The target is shikimate kinase from Eubacteriales.

Target sequence: MKNIVLVGFMGSGKTTIGRLLSSAFTLDFLDTDALIEEKEQVSISDIFKYKGESYFRQSETNVLKSLLDEEKHSIILSTGGGMVLKDENVKLMKEIGMVIYLSASPQTIALRLENDTTRPLLEGKDKLEFITKLLEDRQKFYKNAADYIIHTDDKSLEEIIKEVEGIYEKTNGN

Starting nanobody (both chains are numbered sequentially): QVQLQESGGGLVQAGGSLRLSCAASGNNFSFEDVGWYRQAPGKEREFVAAIFRAGITAYADSVKGRFTISRDNAKNTVYLQMNSLKPEDTAVYYCASRLFYYWGQGTQVTVSS

In silico complex, binder last:
Amino acid sequence: MKNIVLVGFMGSGKTTIGRLLSSAFTLDFLDTDALIEEKEQVSISDIFKYKGESYFRQSETNVLKSLLDEEKHSIILSTGGGMVLKDENVKLMKEIGMVIYLSASPQTIALRLENDTTRPLLEGKDKLEFITKLLEDRQKFYKNAADYIIHTDDKSLEEIIKEVEGIYEKTNGN
Amino acid sequence: QVQLQESGGGLVQAGGSLRLSCAASGNNFSFEDVGWYRQAPGKEREFVAAIFRAGITAYADSVKGRFTISRDNAKNTVYLQMNSLKPEDTAVYYCASRLFYYWGQGTQVTVSS
Repeated sequence: MKNIVLVGFMGSGKTTIGRLLSSAFTLDFLDTDALIEEKEQVSISDIFKYKGESYFRQSETNVLKSLLDEEKHSIILSTGGGMVLKDENVKLMKEIGMVIYLSASPQTIALRLENDTTRPLLEGKDKLEFITKLLEDRQKFYKNAADYIIHTDDKSLEEIIKEVEGIYEKTNGN
Repeated sequence: QVQLQESGGGLVQAGGSLRLSCAASGNNFSFEDVGWYRQAPGKEREFVAAIFRAGITAYADSVKGRFTISRDNAKNTVYLQMNSLKPEDTAVYYCASRLFYYWGQGTQVTVSS
């Protein structure tokens, strides 16, 4: 099975859809943030606080390099929202597998993040404005990284699985 | 370790202007997501404005048209230009980077009637 790499904005469904695709296609689900935390033995938050963002961004690149060096196969890799902001990471992700951008509208993302208290910037009546502008700022990076785009608005998880099946058929022939 | 330092606060009459600055040490501040937040006494911290990595900006509805966020990459500094200040803009203003991972210590803005 060709590897799948998921990119997309926070609230795009990468973890939920990634786990469902893992079951549907018998792929091992991996998450780059979880892999970094396992390697560093501290939380992402502590890495930012005590080692800084540059260190974290290098850790993201190093995880991708490790997966390539280990020749990982039959995986679905969920990536952090900032992974696509570094061109080296985009190149590495494309070497790892098919890069799929899970796209969602600002309205869908805002609804999915309605109960998410881990991101104070996303609270209050200005939440939709913030998400809309941040997504506008990020969208070119996700599109640049992606081999395929799946628009997730108003689709069931079964419909998304069928779209991925179609992508596999195109990539692997009939 | 990234440290953020706000400056430019003070006392100003209603209708006046101030420019806040947020400077970073320890890292390249350029191309970071940076936001301004404020907290009035007895209230929760609230969003004011943000400038994102590609230069897109966002503003709280209460400050649109009066406040402008900008970045000077050469000086590694983000600014908040606050015009037409109102007493309700009185608060401690905080700079934050990386969507809440790094916070400054705040600068007081007081708008008198």

All structures and binding effects here are computed, not measured.

## Step 1: binder positions 54, 98 and 100

Alanine 54 to asparagine, arginine 98 to glutamate and phenylalanine 100 to tyrosine, versus the baseline: a large predicted binding advantage to the baseline, here the starting design. The variant has no reliable pose. Arg98 in CDR3 forms a salt bridge with target Glu53, which a glutamate might repel, but the edits are not tested separately.

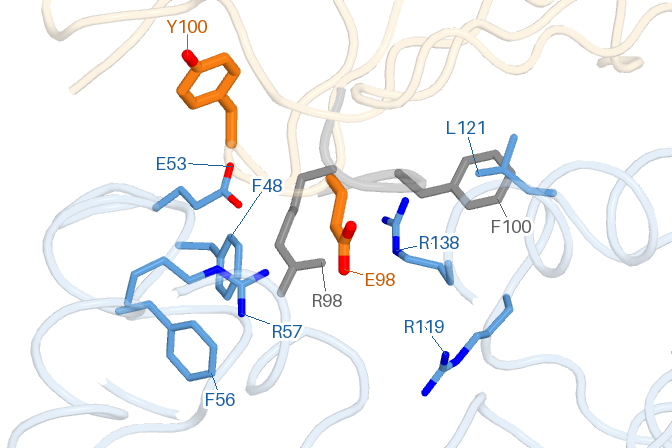
Arginine 98 to glutamate and phenylalanine 100 to tyrosine, overlaid on the baseline pose near target Glu53 and Leu121, with old side chains gray, new ones orange and target residues blue. These views use one predicted model apiece and draw its polar contacts as dashes; a bond that most other predictions lack is treated as absent in the text.

## Step 2: binder positions 55 and 99

According to the model, glycine 55 to serine with leucine 99 to proline likely diminishes binding greatly. No convincing complex emerges. In the baseline, the Gly55 backbone hydrogen-bonds to target Asp137, and Leu99 lies against target Phe130 and Leu134. Either edit could distort its loop, since both restrict the backbone.

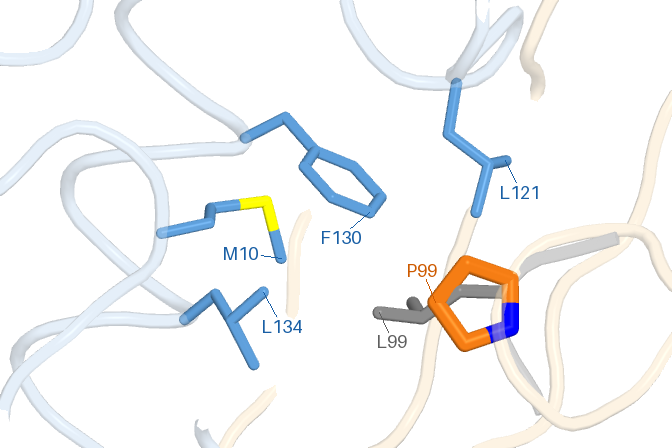
Leucine 99 to proline, overlaid on the baseline pose near target Phe130 and Leu134.

## Step 3: binder positions 52 and 98

Introducing phenylalanine 52 to asparagine and arginine 98 to asparagine sharply decreases predicted affinity. The variant cannot be placed with confidence. Phe52 in CDR2 rests on target Phe130, Lys133, Leu134 and Asp137, a helical surface that a small amide would probably cover poorly, although the second edit may contribute.

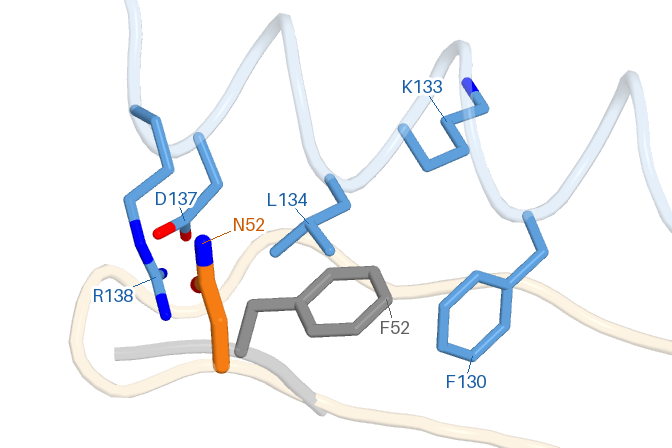
Phenylalanine 52 to asparagine, overlaid on the baseline pose near target Phe130, Lys133 and Leu134.

## Step 4: binder position 100

Phenylalanine 100 to tryptophan versus the baseline: predicted binding strongly favors the baseline. Phe100 sits against the target's Arg119, Pro120 and Leu121. This edit alone leaves the pose unresolved, suggesting that the larger indole does not fit.

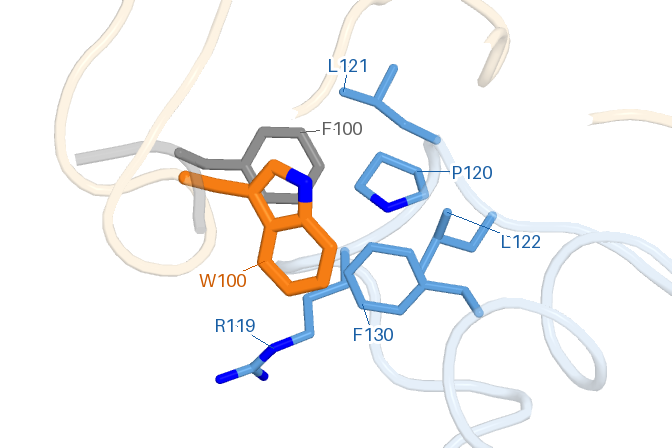
Phenylalanine 100 to tryptophan, with target Arg119, Pro120 and Leu121.

## Step 5: binder positions 33, 53 and 59

The model indicates that aspartate 33 to leucine, arginine 53 to aspartate and tyrosine 59 to arginine together likely weaken binding severely. No dependable pose remains. Leucine cannot keep Asp33's salt bridge with target Arg138, and aspartate seems ill suited to target Leu85, which Arg53 contacts. Tyr59 only grazes target Glu129.

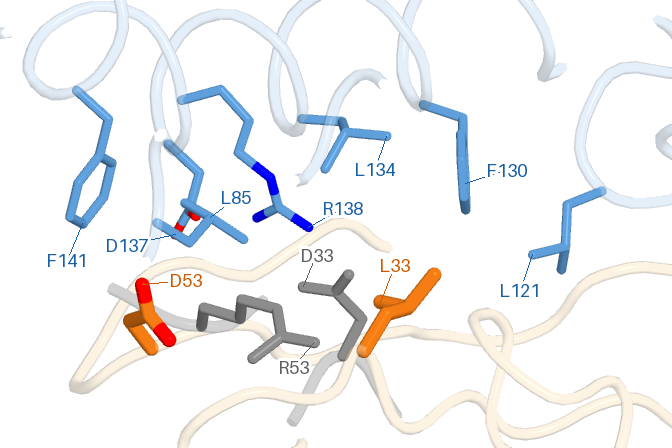
Arginine 53 to aspartate and aspartate 33 to leucine, overlaid on the baseline pose near target Leu85 and Arg138.

## Step 6: binder position 101

Introducing tyrosine 101 to glutamate greatly lowers predicted affinity. Tyr101 leans on target Ser45 and Phe48, whereas the variant has no trustworthy placement. A charged group is probably unwelcome against this partly aromatic surface.

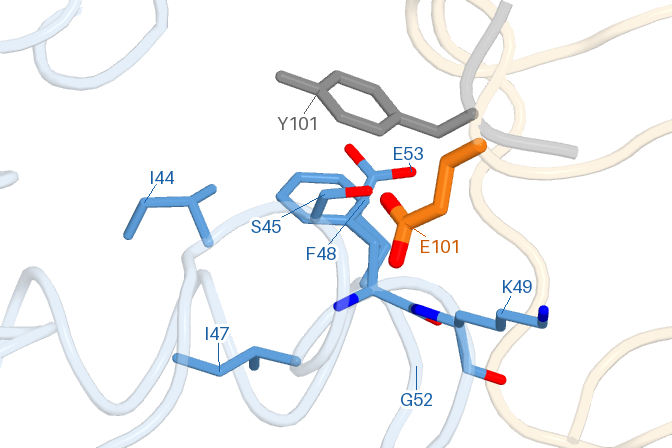
Tyrosine 101 to glutamate, overlaid on the baseline pose near target Ser45 and Phe48.

## Step 7: binder positions 52 and 56

Phenylalanine 52 to leucine and isoleucine 56 to phenylalanine, versus the baseline: a wide predicted advantage to the baseline. The pose becomes uncertain. Both original residues contact target Lys133 and Asp137, and both replacements are hydrophobic, so shape may matter along this helix.

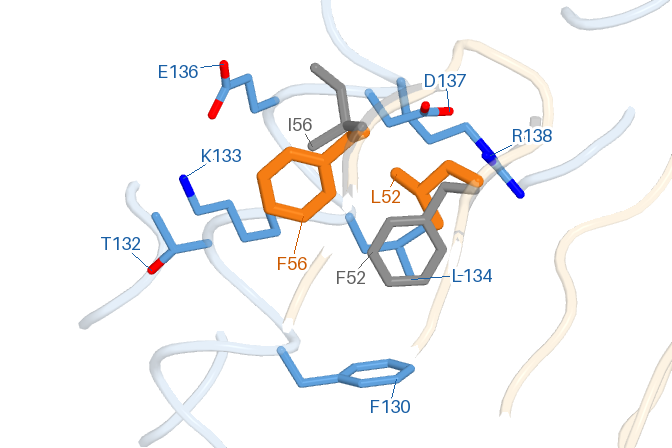
Phenylalanine 52 to leucine and isoleucine 56 to phenylalanine, overlaid on the baseline pose near target Phe130, Lys133 and Asp137.

## Step 8: binder positions 33, 53 and 100

By the model's account, aspartate 33 to glycine, arginine 53 to asparagine and phenylalanine 100 to lysine likely diminish binding greatly. No credible arrangement is found. Losing the salt bridge to target Arg138 could be responsible, as could bringing a positive charge toward target Arg119 and Leu121.

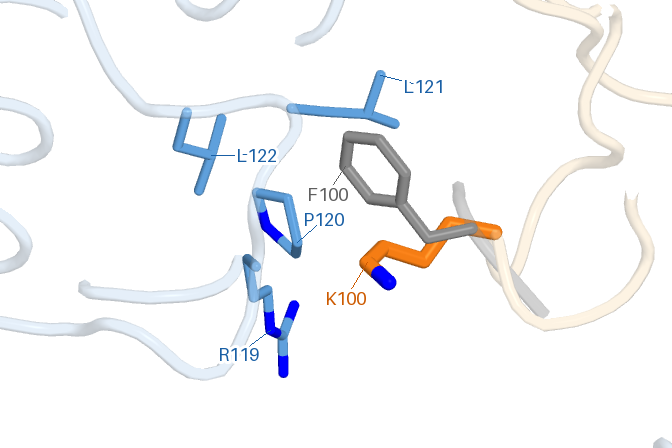
Phenylalanine 100 to lysine, overlaid on the baseline pose near target Arg119 and Leu121.

## Step 9: binder positions 58, 98 and 101

Introducing alanine 58 to valine, arginine 98 to glutamate and tyrosine 101 to lysine decreases predicted affinity steeply. The complex is poorly defined. Valine might crowd target Lys133, which Ala58 touches, while the other edits would put charges by target Phe48, one of them repelling target Glu53.

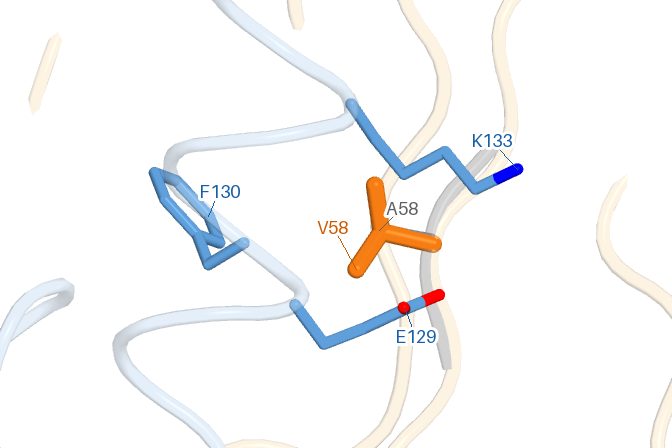
Alanine 58 to valine, overlaid on the baseline pose near target Lys133.

## Step 10: binder positions 56 and 100

Isoleucine 56 to proline and phenylalanine 100 to leucine, versus the baseline: the baseline is far ahead in predicted binding. The variant finds no firm pose. Proline lacks an amide hydrogen and may disrupt the backbone hydrogen bond from position 56 to target Asp137. The leucine's share is unknown.

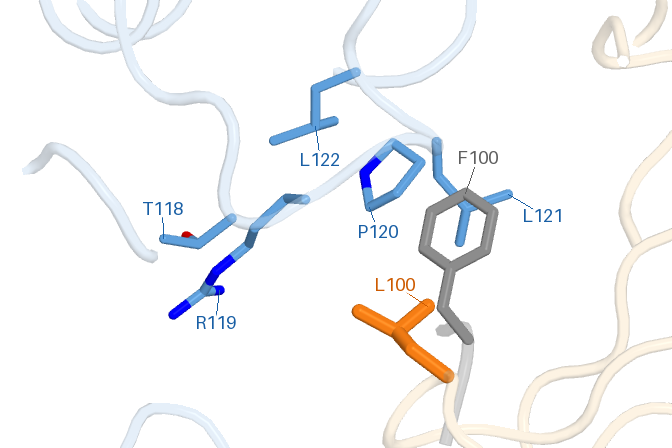
Phenylalanine 100 to leucine, overlaid on the baseline pose near target Pro120 and Leu121.

## Step 11: binder position 53

From what the model says, arginine 53 to phenylalanine likely enhances binding. The ring keeps the contact with target Leu85 and reaches target Phe141, suggesting a hydrophobic patch, while the backbone gains a hydrogen bond to target Asp137. Elsewhere, binder Glu32 pairs with target Arg57, and binder Phe100 leaves target Arg119. This variant becomes the baseline.

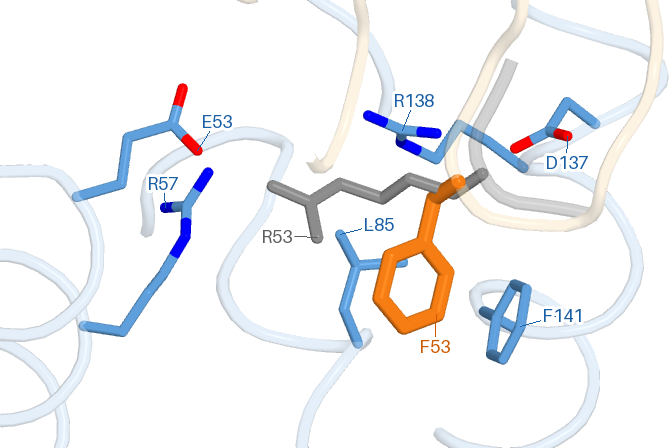
Arginine 53 to phenylalanine, with target Leu85, Asp137 and Phe141.

## Step 12: binder positions 29 and 32

Introducing phenylalanine 29 to aspartate and glutamate 32 to tyrosine increases predicted affinity. In CDR1, Asp29 hydrogen-bonds to target Ser54, where Phe29 had no lasting contact. Tyr32 gives up the salt bridge with target Arg57 but removes a negative charge near target Glu53. It lies against Glu53, Arg57 and Leu85 and bonds to Glu53 through the backbone. Either edit could explain the gain, and both are kept.

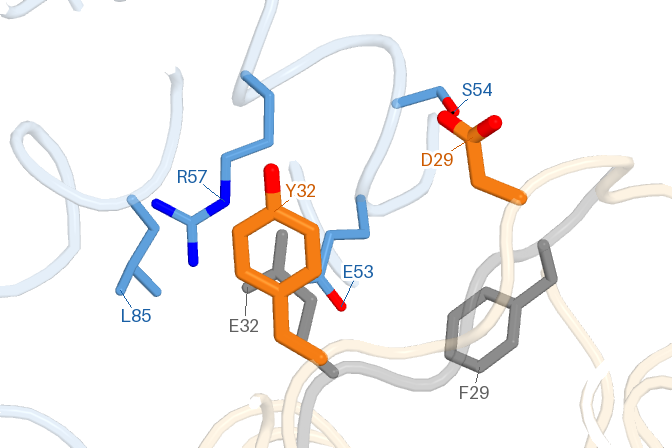
Glutamate 32 to tyrosine and phenylalanine 29 to aspartate, with target Glu53, Ser54, Arg57 and Leu85.

## Step 13: binder positions 59 and 101

Tyrosine 59 to valine and tyrosine 101 to leucine, versus the baseline: roughly a tie in predicted binding. Position 59 only brushes target Glu129 either way. Leu101 loses the tyrosine's packing on target Phe48 and Pro120 and its hydrogen bond to target Arg119, while binder Phe31 gains contact with target Glu53. An uncharged hydrophobic residue thus seems tolerable at 101. The baseline stands.

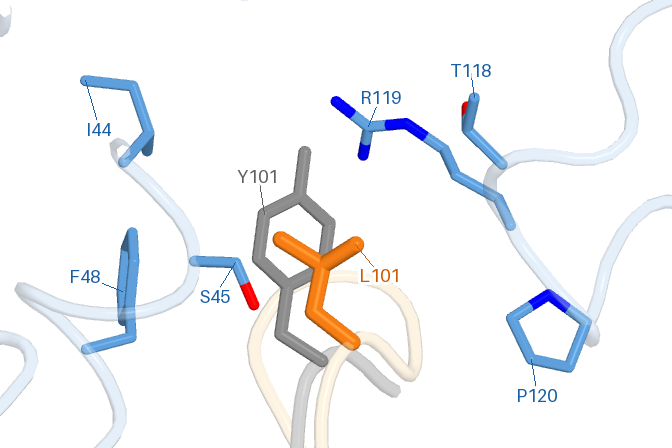
Tyrosine 101 to leucine, with target Ser45, Phe48 and Arg119.

## Step 14: binder positions 27 and 56

The model suggests that asparagine 27 to tyrosine with isoleucine 56 to arginine likely diminishes binding. Position 27 makes no persistent contact in either form. Arg56 gains a salt bridge with target Glu136 but loses isoleucine's packing on target Lys133, possibly a poor trade. New framework contacts with target Leu121 and Leu122 do not compensate, and neither edit is kept.

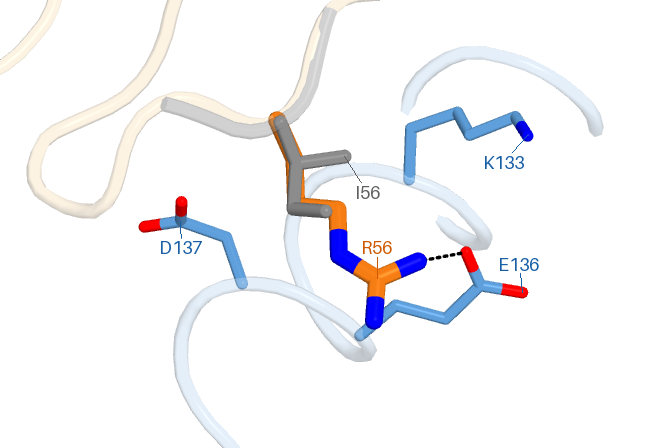
Isoleucine 56 to arginine, with target Lys133, Glu136 and Asp137.

## Step 15: binder positions 30, 98 and 102

Introducing serine 30 to valine, arginine 98 to glycine and tyrosine 102 to threonine raises predicted affinity. Val30 adds a contact with target Glu53. Arg98, no longer paired with Glu53 in this baseline, and Tyr102 both rest on target Phe48, which their smaller replacements only skim. The contacts do not clearly explain the gain, but Arg98 appears dispensable here. All three edits carry forward.

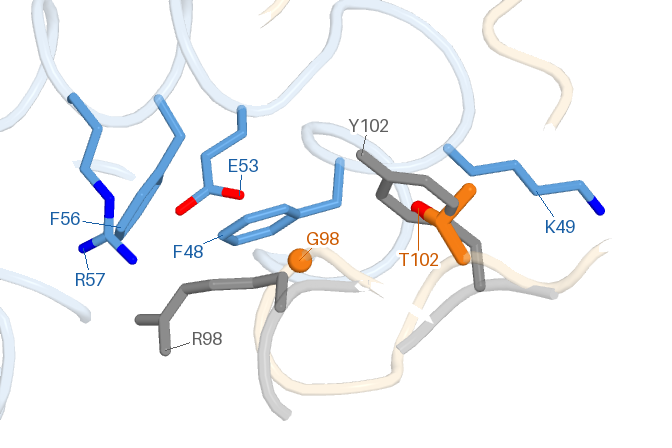
Arginine 98 to glycine and tyrosine 102 to threonine, with target Phe48, Lys49 and Glu53.

## Step 16: binder positions 50 and 100

Alanine 50 to phenylalanine and phenylalanine 100 to tryptophan, versus the baseline: a large predicted advantage to the baseline. Phe50 meets target Phe130 more fully than alanine does, but Trp100 trades target Leu121 and Phe130 for Arg119, and binder Tyr101 loses target Phe48. As in step 4, tryptophan seems too bulky, though Phe50 may add to the crowding.

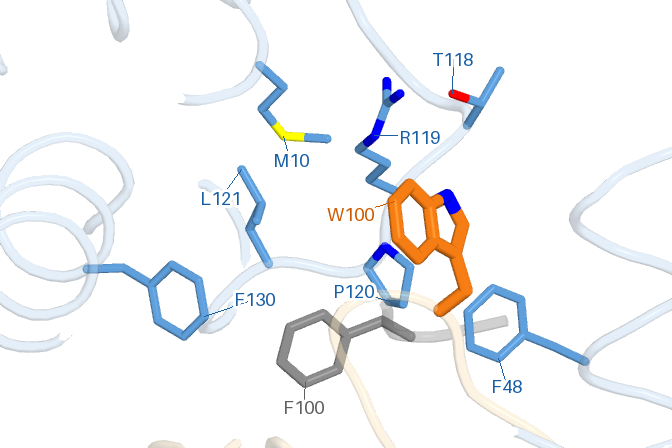
Phenylalanine 100 to tryptophan, with target Arg119, Leu121 and Phe130.

## Step 17: binder positions 54, 56 and 57

In the model, alanine 54 to arginine, isoleucine 56 to tryptophan and threonine 57 to glutamine likely diminish binding greatly. Arg54 reaches target Lys140, a like charge. Trp56 loses both the packing on target Lys133 and the backbone hydrogen bond to target Asp137, and Gln57 loses a faint contact with Lys133. Larger side chains may unseat CDR2 from this helix.

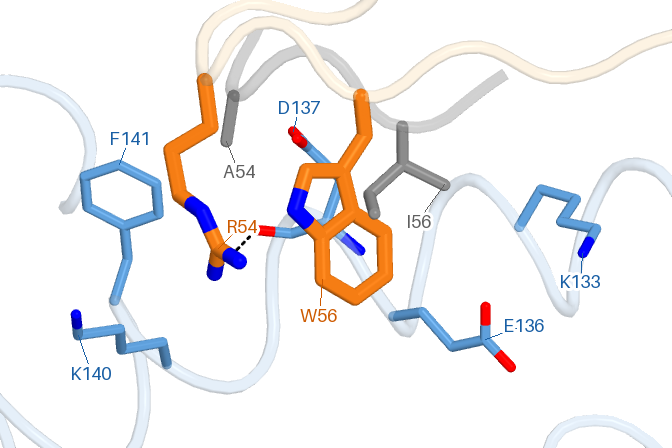
Isoleucine 56 to tryptophan and alanine 54 to arginine, with target Lys133, Asp137 and Lys140.

## Step 18: binder positions 54, 59 and 100

Introducing alanine 54 to serine, tyrosine 59 to phenylalanine and phenylalanine 100 to methionine leaves predicted affinity about unchanged. Ser54 adds a hydrogen bond to target Asp137, but binder Gly55 and Ile56 lose theirs. Met100 keeps target Leu121 and exchanges target Phe130 for Arg119 and Leu122, while position 59 stays marginal. Gains and losses may cancel, and the baseline is retained.

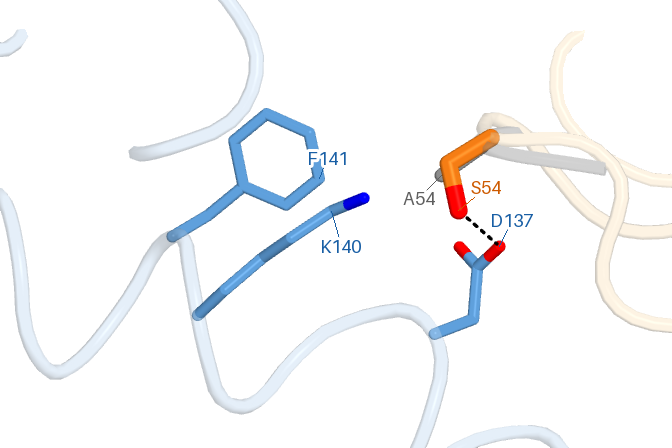
Alanine 54 to serine, with target Asp137 and Phe141.

## The resulting design

The best design, from step 15, carries Asp29, Val30, Tyr32, Phe53, Gly98 and Thr102. It has a confidently modelled interface and is predicted to bind far better than the start.

Final sequence: QVQLQESGGGLVQAGGSLRLSCAASGNNDVFYDVGWYRQAPGKEREFVAAIFFAGITAYADSVKGRFTISRDNAKNTVYLQMNSLKPEDTAVYYCASGLFYTWGQGTQVTVSS

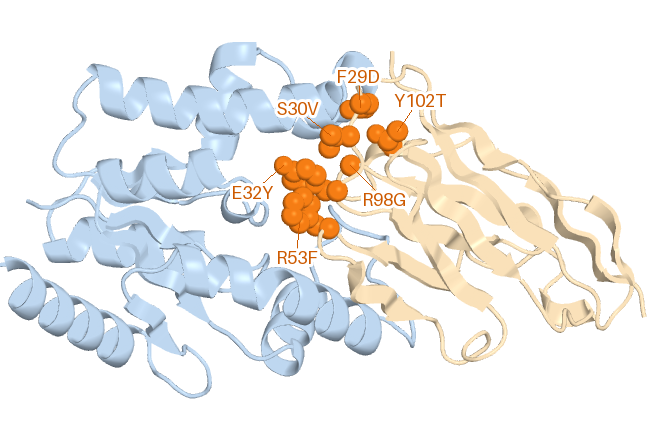
The final complex, with the target pale blue, the binder pale orange and side chains that differ from the start as orange spheres.

## What the predictions favor

The predictions favor a close fit of CDR2 along the target helix from Phe130 to Phe141. That means aromatic rings at binder positions 52 and 53, small residues at 54 and 55, and isoleucine at 56, with the backbone of 53 to 56 hydrogen-bonding to target Asp137. Phe53 is the only improvement isolated by a single edit. Binder Asp33 supplies a salt bridge to target Arg138, and both variants lacking it fare badly, though with other edits present.

Near target Glu53, Ser54 and Arg57, the favored CDR1 has a hydrogen-bonding aspartate at 29, valine at 30 and a neutral aromatic at 32. In CDR3, the predictions favor leucine at 99, phenylalanine or perhaps methionine at 100 against target Leu121, and an uncharged residue at 101 near target Phe48. Positions 98 and 102 can be small.

The clearest things to avoid are tryptophan at 100 and glutamate at 101, each strongly disfavored alone. Combined edits also argue, less directly, against glutamate at 98, proline at 56 or 99, and bulky replacements at 54 or 56.